# Side-chain swaps in a nanobody designed against a lipase secretion chaperone

The target is a lipase secretion chaperone from Oxalobacteraceae, possibly a single domain of it.

Target sequence: MRAASVGPEAANRLGDVDREQAEWKARIDAYLGERKRLLANSGSSDLSAALQQLRDARFTPDEQRRLAAYEQNP

Starting nanobody, numbered sequentially along the chain: QVQLVESGGGLVQAGGSLRLSCAASGFTVRLNVMYWYRQAPGKEREWVAAIIPGGGITEYADSVKGRFTISRDNAKNTVYLQMNSLKPEDTAVYYCYVYYGREYWGQGTQVTVSA

Co-folded model of the target and the binder:
Amino acid sequence: MRAASVGPEAANRLGDVDREQAEWKARIDAYLGERKRLLANSGSSDLSAALQQLRDARFTPDEQRRLAAYEQNP
Amino acid sequence: QVQLVESGGGLVQAGGSLRLSCAASGFTVRLNVMYWYRQAPGKEREWVAAIIPGGGITEYADSVKGRFTISRDNAKNTVYLQMNSLKPEDTAVYYCYVYYGREYWGQGTQVTVSA
């Protein structure tokens, strides 16, 4: 029987700096999942405009400069 | 919780039109890529159309281009599929779909196109 471990440990994982990094990772993971699905389920037409519109909906221009590395190694 | 409910299916003669609706809850249609898929008897589910968040860029499977139009009404949190010039090969169950952290599917609506 395992005792439940709750409270202080969960709270300590999301300090201010750690919360910002976790939120960024969550946004990236969500975007990569959305991108993967869009790429898998589009016709043969020009996908670049659709992907750019998705990026614009999720990220500022500054943030978008950071996406290439994640897209290469999702 | 995320929920997708399709409606508007039915029986229609070849050359006719139908408009499908997908009422969404638990997330905002305007801010997400929304998809239509379909599955004919004995076949794998196939992608039909997508509408991209923001500007309204749309994508279509080659088999439906020029005949089908995906759109959305942000005030009603609803996605539509206008299907024109219907053919018997469009007969299928049509599903609304979103990837929102994971996959979500509606229960589907039957479209039957008679010759």

All structures and binding effects described here are computational predictions rather than measurements.

## 1. Y35K, G54F and G55D

The nanobody's Tyr35 rests against target Arg37 and Leu38. Its Gly54 grazes target Gln53, to which Gly55 makes a backbone hydrogen bond. The swaps are predicted to impair binding, and no reliable pose emerges. Losing an aromatic face or crowding a glycine-rich turn could each be responsible.

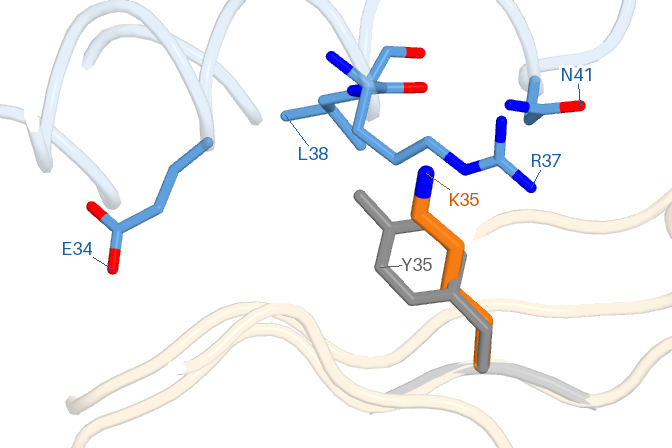
Y35K laid onto the earlier pose near target Glu34, Arg37, Leu38 and Asn41, with the old side chain gray, the new one orange and the target blue. In every panel, a dashed line is a polar contact in that particular model; the text follows the consensus of the predictions, so the two can differ.

## 2. Y97L

Tyr97 in CDR3 lies against target Arg37 and hydrogen-bonds to it. Predicted affinity is lower with leucine, and the pose is uncertain. Leucine offers the arginine neither a hydroxyl nor a flat ring, which probably explains the loss.

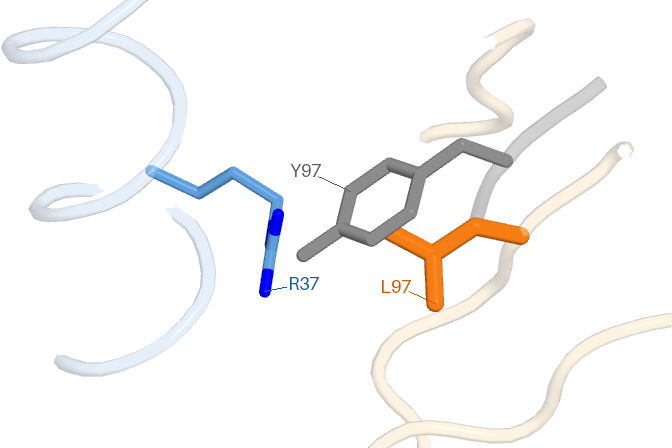
Y97L beside target Arg37.

## 3. V33I

Val33 in CDR1 only just reaches target Leu38 and Leu54. The swap is predicted to improve binding and enters the working design. Ile33 packs against both leucines, so its extra carbon plausibly fills a hydrophobic gap. Elsewhere, binder Ile57 gains a backbone hydrogen bond to target Gln53, while Tyr35 stops packing against target Leu38.

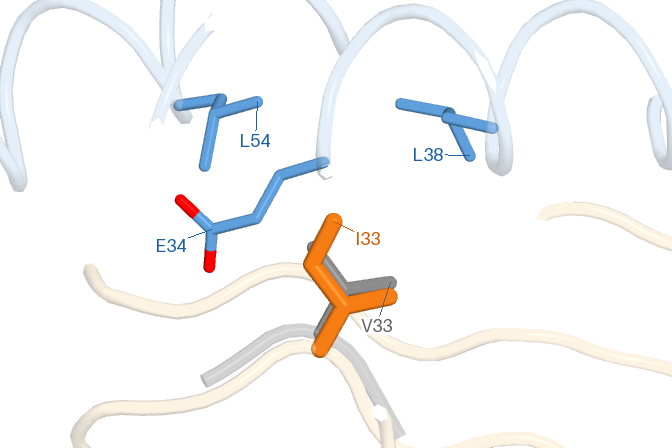
V33I with target Glu34, Leu38 and Leu54.

## 4. L31G and I33T

In CDR1, Leu31 hydrogen-bonds to target Arg58 through the backbone, and Ile33 sits against target Leu38 and Leu54. This variant is predicted to bind far worse and cannot be placed confidently. Glycine may loosen the loop and threonine offers less hydrophobic surface, but this step does not separate their effects.

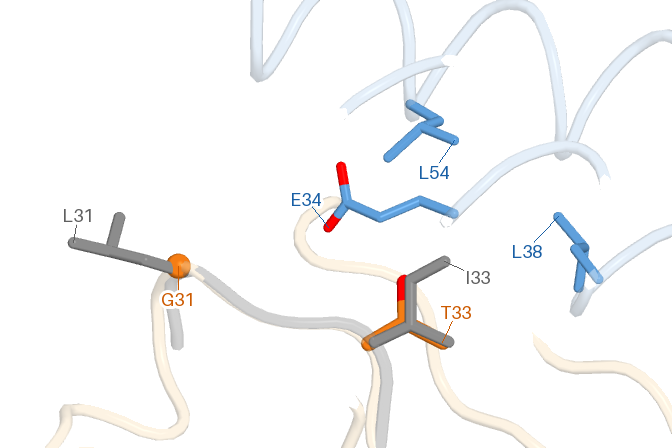
I33T and L31G laid onto the earlier pose, with target Glu34, Leu38 and Leu54.

## 5. L31D and G54S

Binder Leu31 has its backbone bond to target Arg58, and Gly54 skims target Gln53. The pair is predicted to be very damaging, leaving no dependable pose. Neither original residue makes much side-chain contact, so the cause may lie in loop shape.

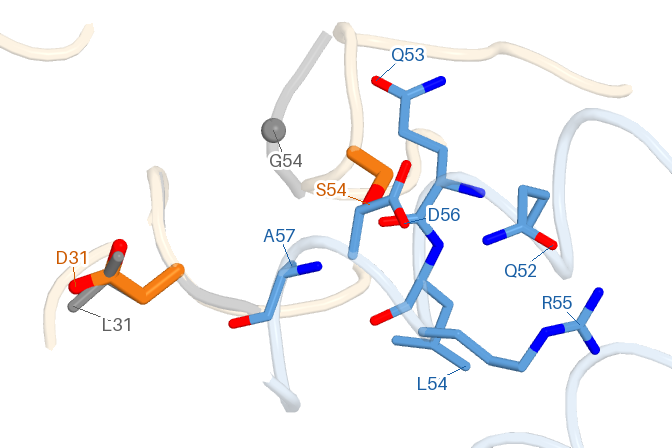
L31D and G54S laid onto the earlier pose, near target residues Gln52 to Ala57.

## 6. I52L, E59V and E103D

The nanobody's Ile52 contacts target Leu38, Ala50, Gln53 and Leu54. Glu59 hydrogen-bonds to target Ser45 and lies against Leu47 and Ala50, while Glu103 has no stable partner in the working design. Predicted affinity is much higher, and all three swaps are carried forward.

Asp103 forms a salt bridge with target Arg37. Leu52 keeps only target Ala50 and Gln53, and Val59 brushes target Asp46, Leu47 and Ala50. The salt bridge may help, as may removing a negative charge near Asp46, but no swap can be credited individually.

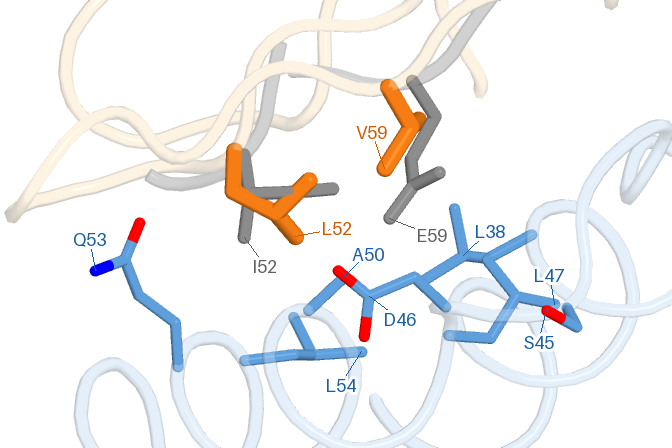
I52L and E59V with target Leu38, Ser45, Asp46, Leu47, Ala50, Gln53 and Leu54.

## 7. Y35F, G56D and Y99V

Binder Tyr35 hydrogen-bonds to the backbone of target Leu38, Gly56 has a backbone bond to target Gln53, and Tyr99 covers target Gly33, Glu34 and Arg37. The swaps are predicted to impair binding severely.

The pose shifts. Phe35 packs against target Leu38 but lacks the hydroxyl for a hydrogen bond, Asp56 has no lasting contact, and Val99 scarcely reaches target Arg37. Weakening several anchors at once is the likely cause.

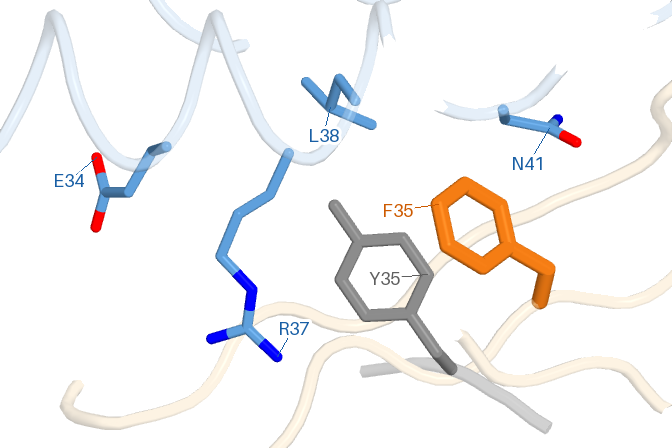
Y35F among target Glu34, Arg37, Leu38 and Asn41.

## 8. L31K, I33M and G55R

The nanobody's Leu31 bonds to target Arg58 through the backbone, Ile33 meets target Leu38 and Leu54, and Gly55 lightly touches target Gln53. Predicted affinity is much lower, with no trustworthy pose. New positive charges near Arg58 might be repelled, or unbranched methionine might fit poorly.

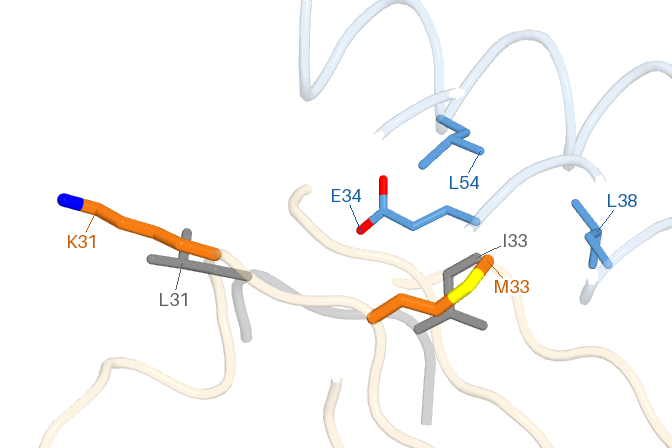
I33M and L31K with target Glu34, Leu38 and Leu54.

## 9. L31E, N32E and Y99E

Beside binder Leu31 and its backbone bond to target Arg58, Asn32 grazes target Glu34 and Arg58. Tyr99 spans target Gly33, Glu34 and Arg37. The set is predicted to be tolerated, without a gain, and the working design stays unchanged.

Glu31 keeps the backbone bond. Glu32 forms a salt bridge with target Arg58 but approaches the like-charged Glu34, and Glu99 makes no steady contact. Binder Ile33 and Tyr35 gain packing, though Tyr35 loses its hydrogen bond. Gains and losses appear to cancel.

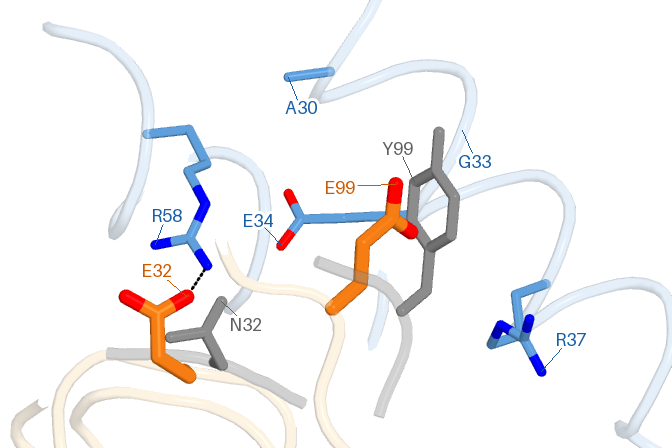
Y99E and N32E with target Ala30, Gly33, Glu34, Arg37 and Arg58.

## 10. L52M and Y100L

Leu52 in CDR2 touches target Ala50 and Gln53, whereas Tyr100 in CDR3 has no consistent target contact. The pair is predicted to be advantageous and joins the working design.

Met52 additionally reaches target Leu38 and Leu54, and Leu100 remains out of contact. Binder Val59 now packs against target Leu47, while Ile33 gives up target Leu38. Methionine's flexible reach into the hydrophobic patch is a plausible explanation, though it is not tested alone.

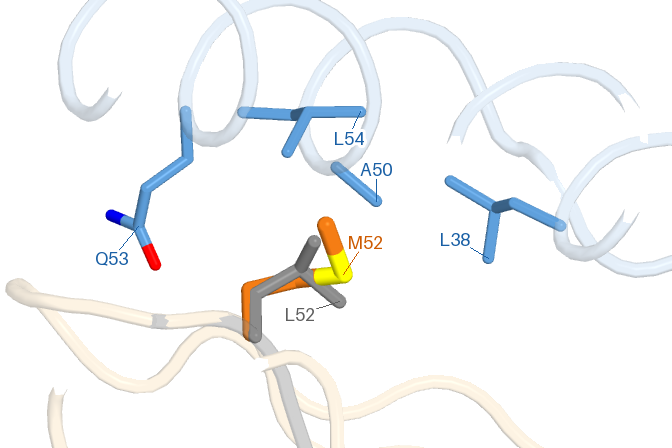
L52M with target Leu38, Ala50, Gln53 and Leu54.

## 11. L31I and D103P

Binder Leu31 makes the backbone bond to target Arg58, and Asp103 the salt bridge to target Arg37. Together the swaps are predicted to be harmful. Ile31 preserves its bond, but Pro103 has no partner, which points to the lost salt bridge or to proline distorting CDR3.

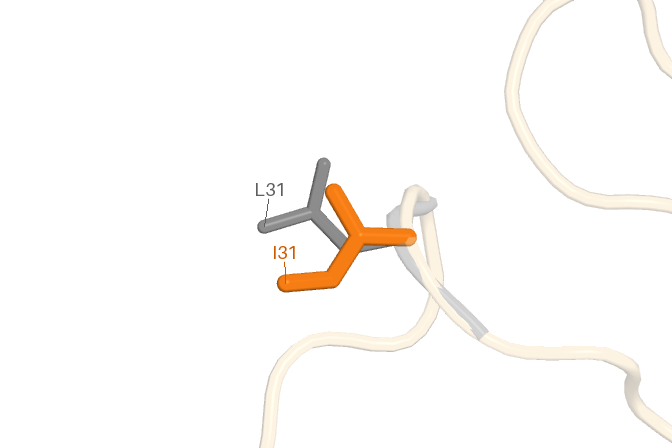
L31I, with no target residue close enough to be drawn.

## 12. G56K, I57H and Y99W

The nanobody's Gly56 and Ile57 both make backbone bonds to target Gln53, and Ile57 packs against target Ala49, Ala50 and Gln53. Tyr99 lies over target Gly33, Glu34 and Arg37. The variant is predicted to bind worse.

His57 and Trp99 retain the packing, but both backbone bonds disappear, as does the bond from binder Tyr97 to target Arg37. Packing alone seems unable to make up for these hydrogen bonds.

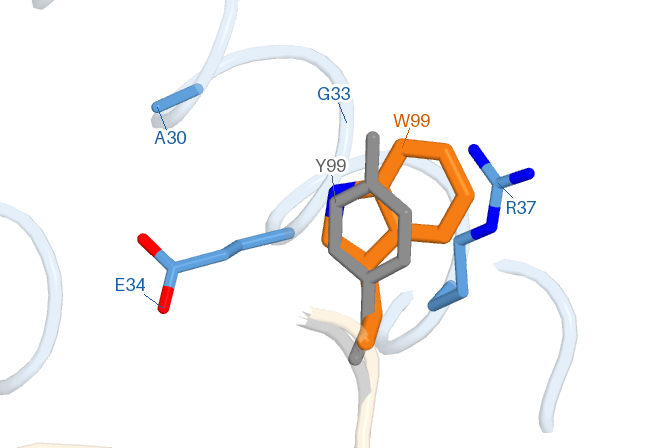
Y99W over target Ala30, Gly33, Glu34 and Arg37.

## 13. N32D and Y35L

Binder Asn32 has only slight contact with target Glu34 and Arg58, while Tyr35 packs against target Leu38 and bonds to its backbone. These swaps are predicted to be very harmful.

Asp32 pairs with target Arg58 but sits near Glu34, and Leu35 loses steady contact. Glu32 made the same trade in the tolerated set of step 9, so the missing tyrosine is the likelier cause.

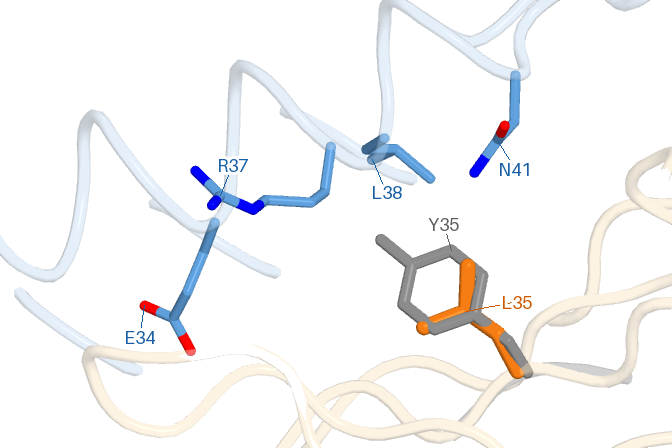
Y35L with target Glu34, Arg37, Leu38 and Asn41.

## 14. Y97W, Y99S and D103N

All three CDR3 residues engage target Arg37: Tyr97 by a hydrogen bond, Asp103 by a salt bridge, and Tyr99 by packing that extends to target Gly33 and Glu34. Predicted affinity is lower.

Trp97 packs against the arginine without the hydrogen bond, Asn103 hardly touches it, and Ser99 makes no stable contact. Arg37 appears to need polar partners as well as aromatic cover.

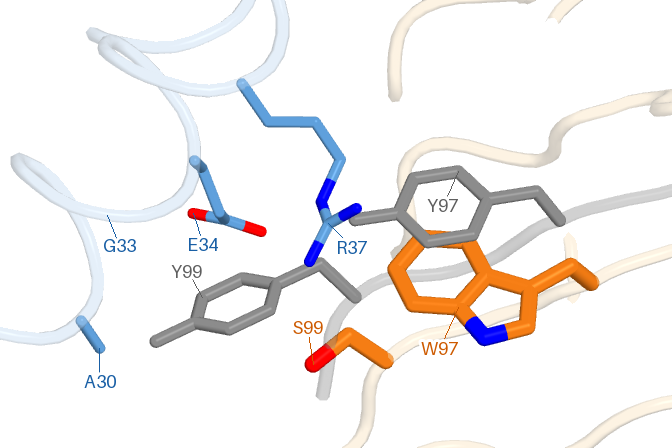
Y99S and Y97W with target Ala30, Gly33, Glu34 and Arg37.

## 15. G56P and V59R

In CDR2, Gly56 has a backbone bond to target Gln53 and Val59 rests on target Leu47. The pair is predicted to be harmless but no better, and is not retained.

Arg59 hydrogen-bonds to the backbone of target Asn41 and lies along Ser45, Leu47 and Ala50. Binder positions 56 and 57 lose their bonds to target Gln53, while Pro53 gains one. The new contacts may simply offset the lost ones.

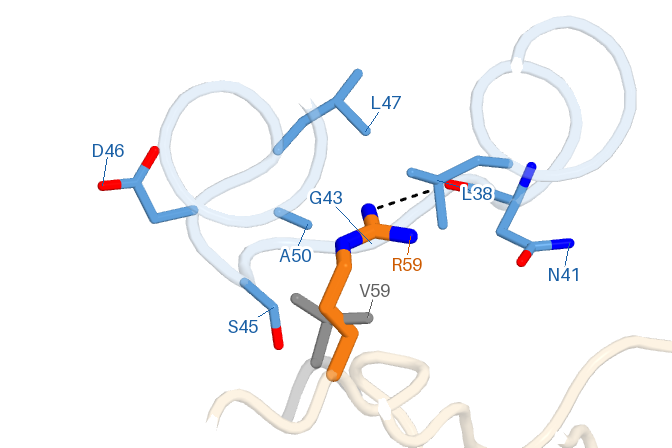
V59R with target Leu38, Asn41, Gly43, Ser45, Asp46, Leu47 and Ala50.

## 16. I33N

Binder Ile33 packs against target Leu54. Asparagine is predicted to be highly damaging, and the model settles on no clear pose. Its polar amide probably suits this hydrophobic spot poorly.

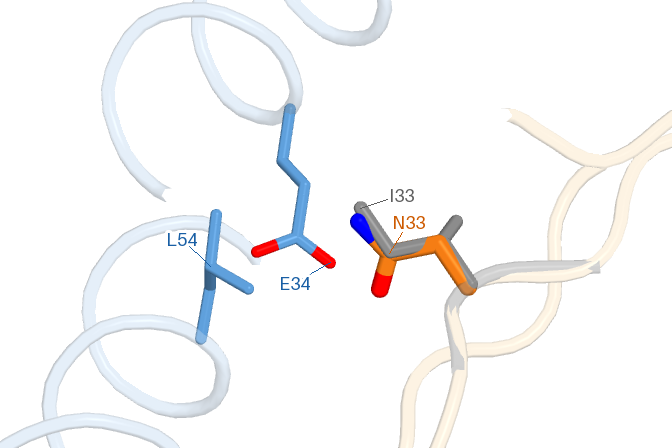
I33N laid onto the earlier pose, near target Glu34 and Leu54.

## 17. I33T

The same Ile33, against target Leu54, now becomes threonine. Predicted affinity is essentially unchanged, and isoleucine stays. Thr33 only grazes the leucine, but it shares the beta-branched shape of valine and isoleucine, which may be enough. This casts suspicion on L31G in step 4, although the working design has changed since then.

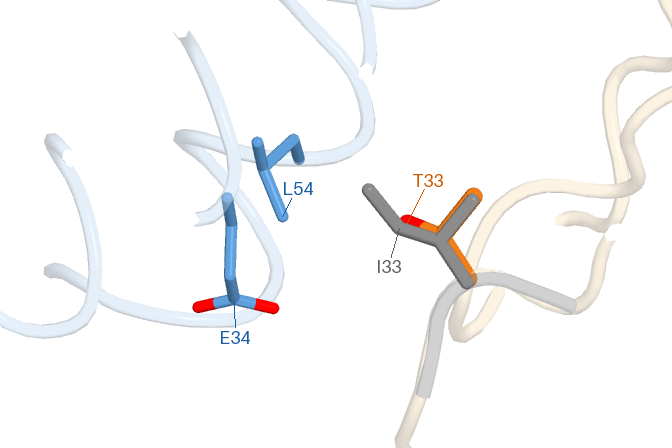
I33T near target Glu34 and Leu54.

## 18. I33H

Histidine replaces binder Ile33 at its contact with target Leu54. The variant is predicted to bind far worse, and its placement is unresolved. A polar ring is probably the wrong size and shape for this position.

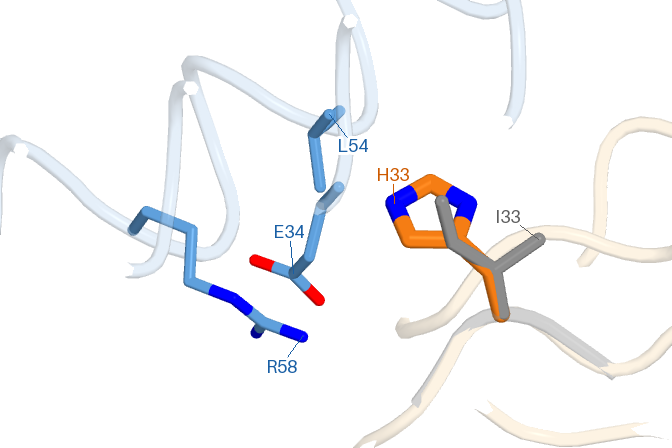
I33H laid onto the earlier pose, with target Glu34, Leu54 and Arg58.

## 19. P53E and V59Y

The nanobody's Pro53 sits against target Ala57, and Val59 against target Leu47. The swaps are predicted to impair binding greatly, and no convincing pose results. Losing proline may unsettle CDR2, or the rigid tyrosine ring may not fit where flexible arginine did.

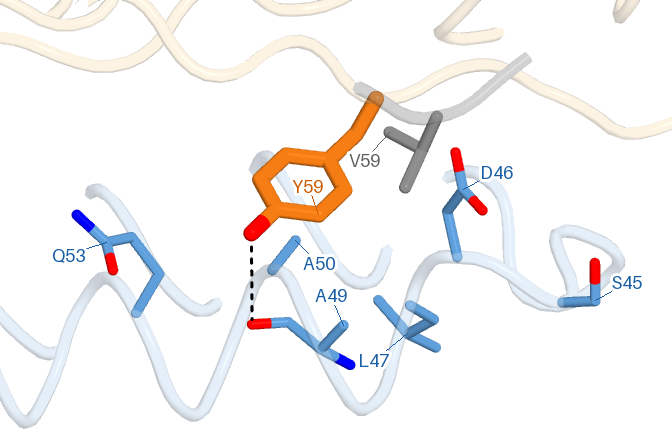
V59Y with target Ser45, Asp46, Leu47, Ala49, Ala50 and Gln53.

## The final design and what the target favors

The best design is the one from step 10, which differs from the start by V33I, I52M, E59V, Y100L and E103D. It is predicted to bind far better than the starting nanobody, and its modelled interface is confident.

Final sequence: QVQLVESGGGLVQAGGSLRLSCAASGFTVRLNIMYWYRQAPGKEREWVAAIMPGGGITVYADSVKGRFTISRDNAKNTVYLQMNSLKPEDTAVYYCYVYLGRDYWGQGTQVTVSA

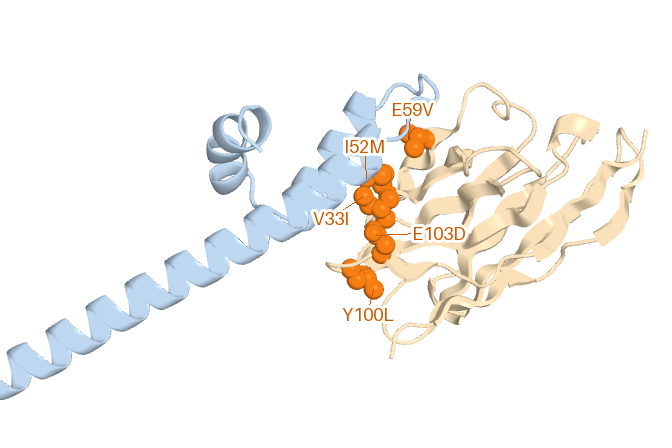
The final complex, with the target pale blue, the nanobody pale orange and the side chains that differ from the start as orange spheres.

The predictions favor hydrophobic side chains against the target's helical patch of Leu38, Ala50 and Leu54. Methionine at binder position 52 spans this patch, and position 33 does best with a compact, beta-branched residue such as isoleucine. Target Arg37 is best served by binder Tyr97 and Asp103, with Tyr99 alongside. Binder Tyr35 supplies both a ring and a hydroxyl to target Leu38. Framework Tyr37 and Trp47 meet target Asn41 but are never varied.

Backbone bonds also carry the interface, from binder Leu31 to target Arg58 and from Gly56 and Ile57 to target Gln53. The clearest swaps to avoid are asparagine or histidine at binder position 33 and leucine at 97. With less certainty, since these come from combined swaps, the predictions also disfavor replacing Tyr35, removing the charge at 103, and altering Pro53 or the glycines that follow it in CDR2.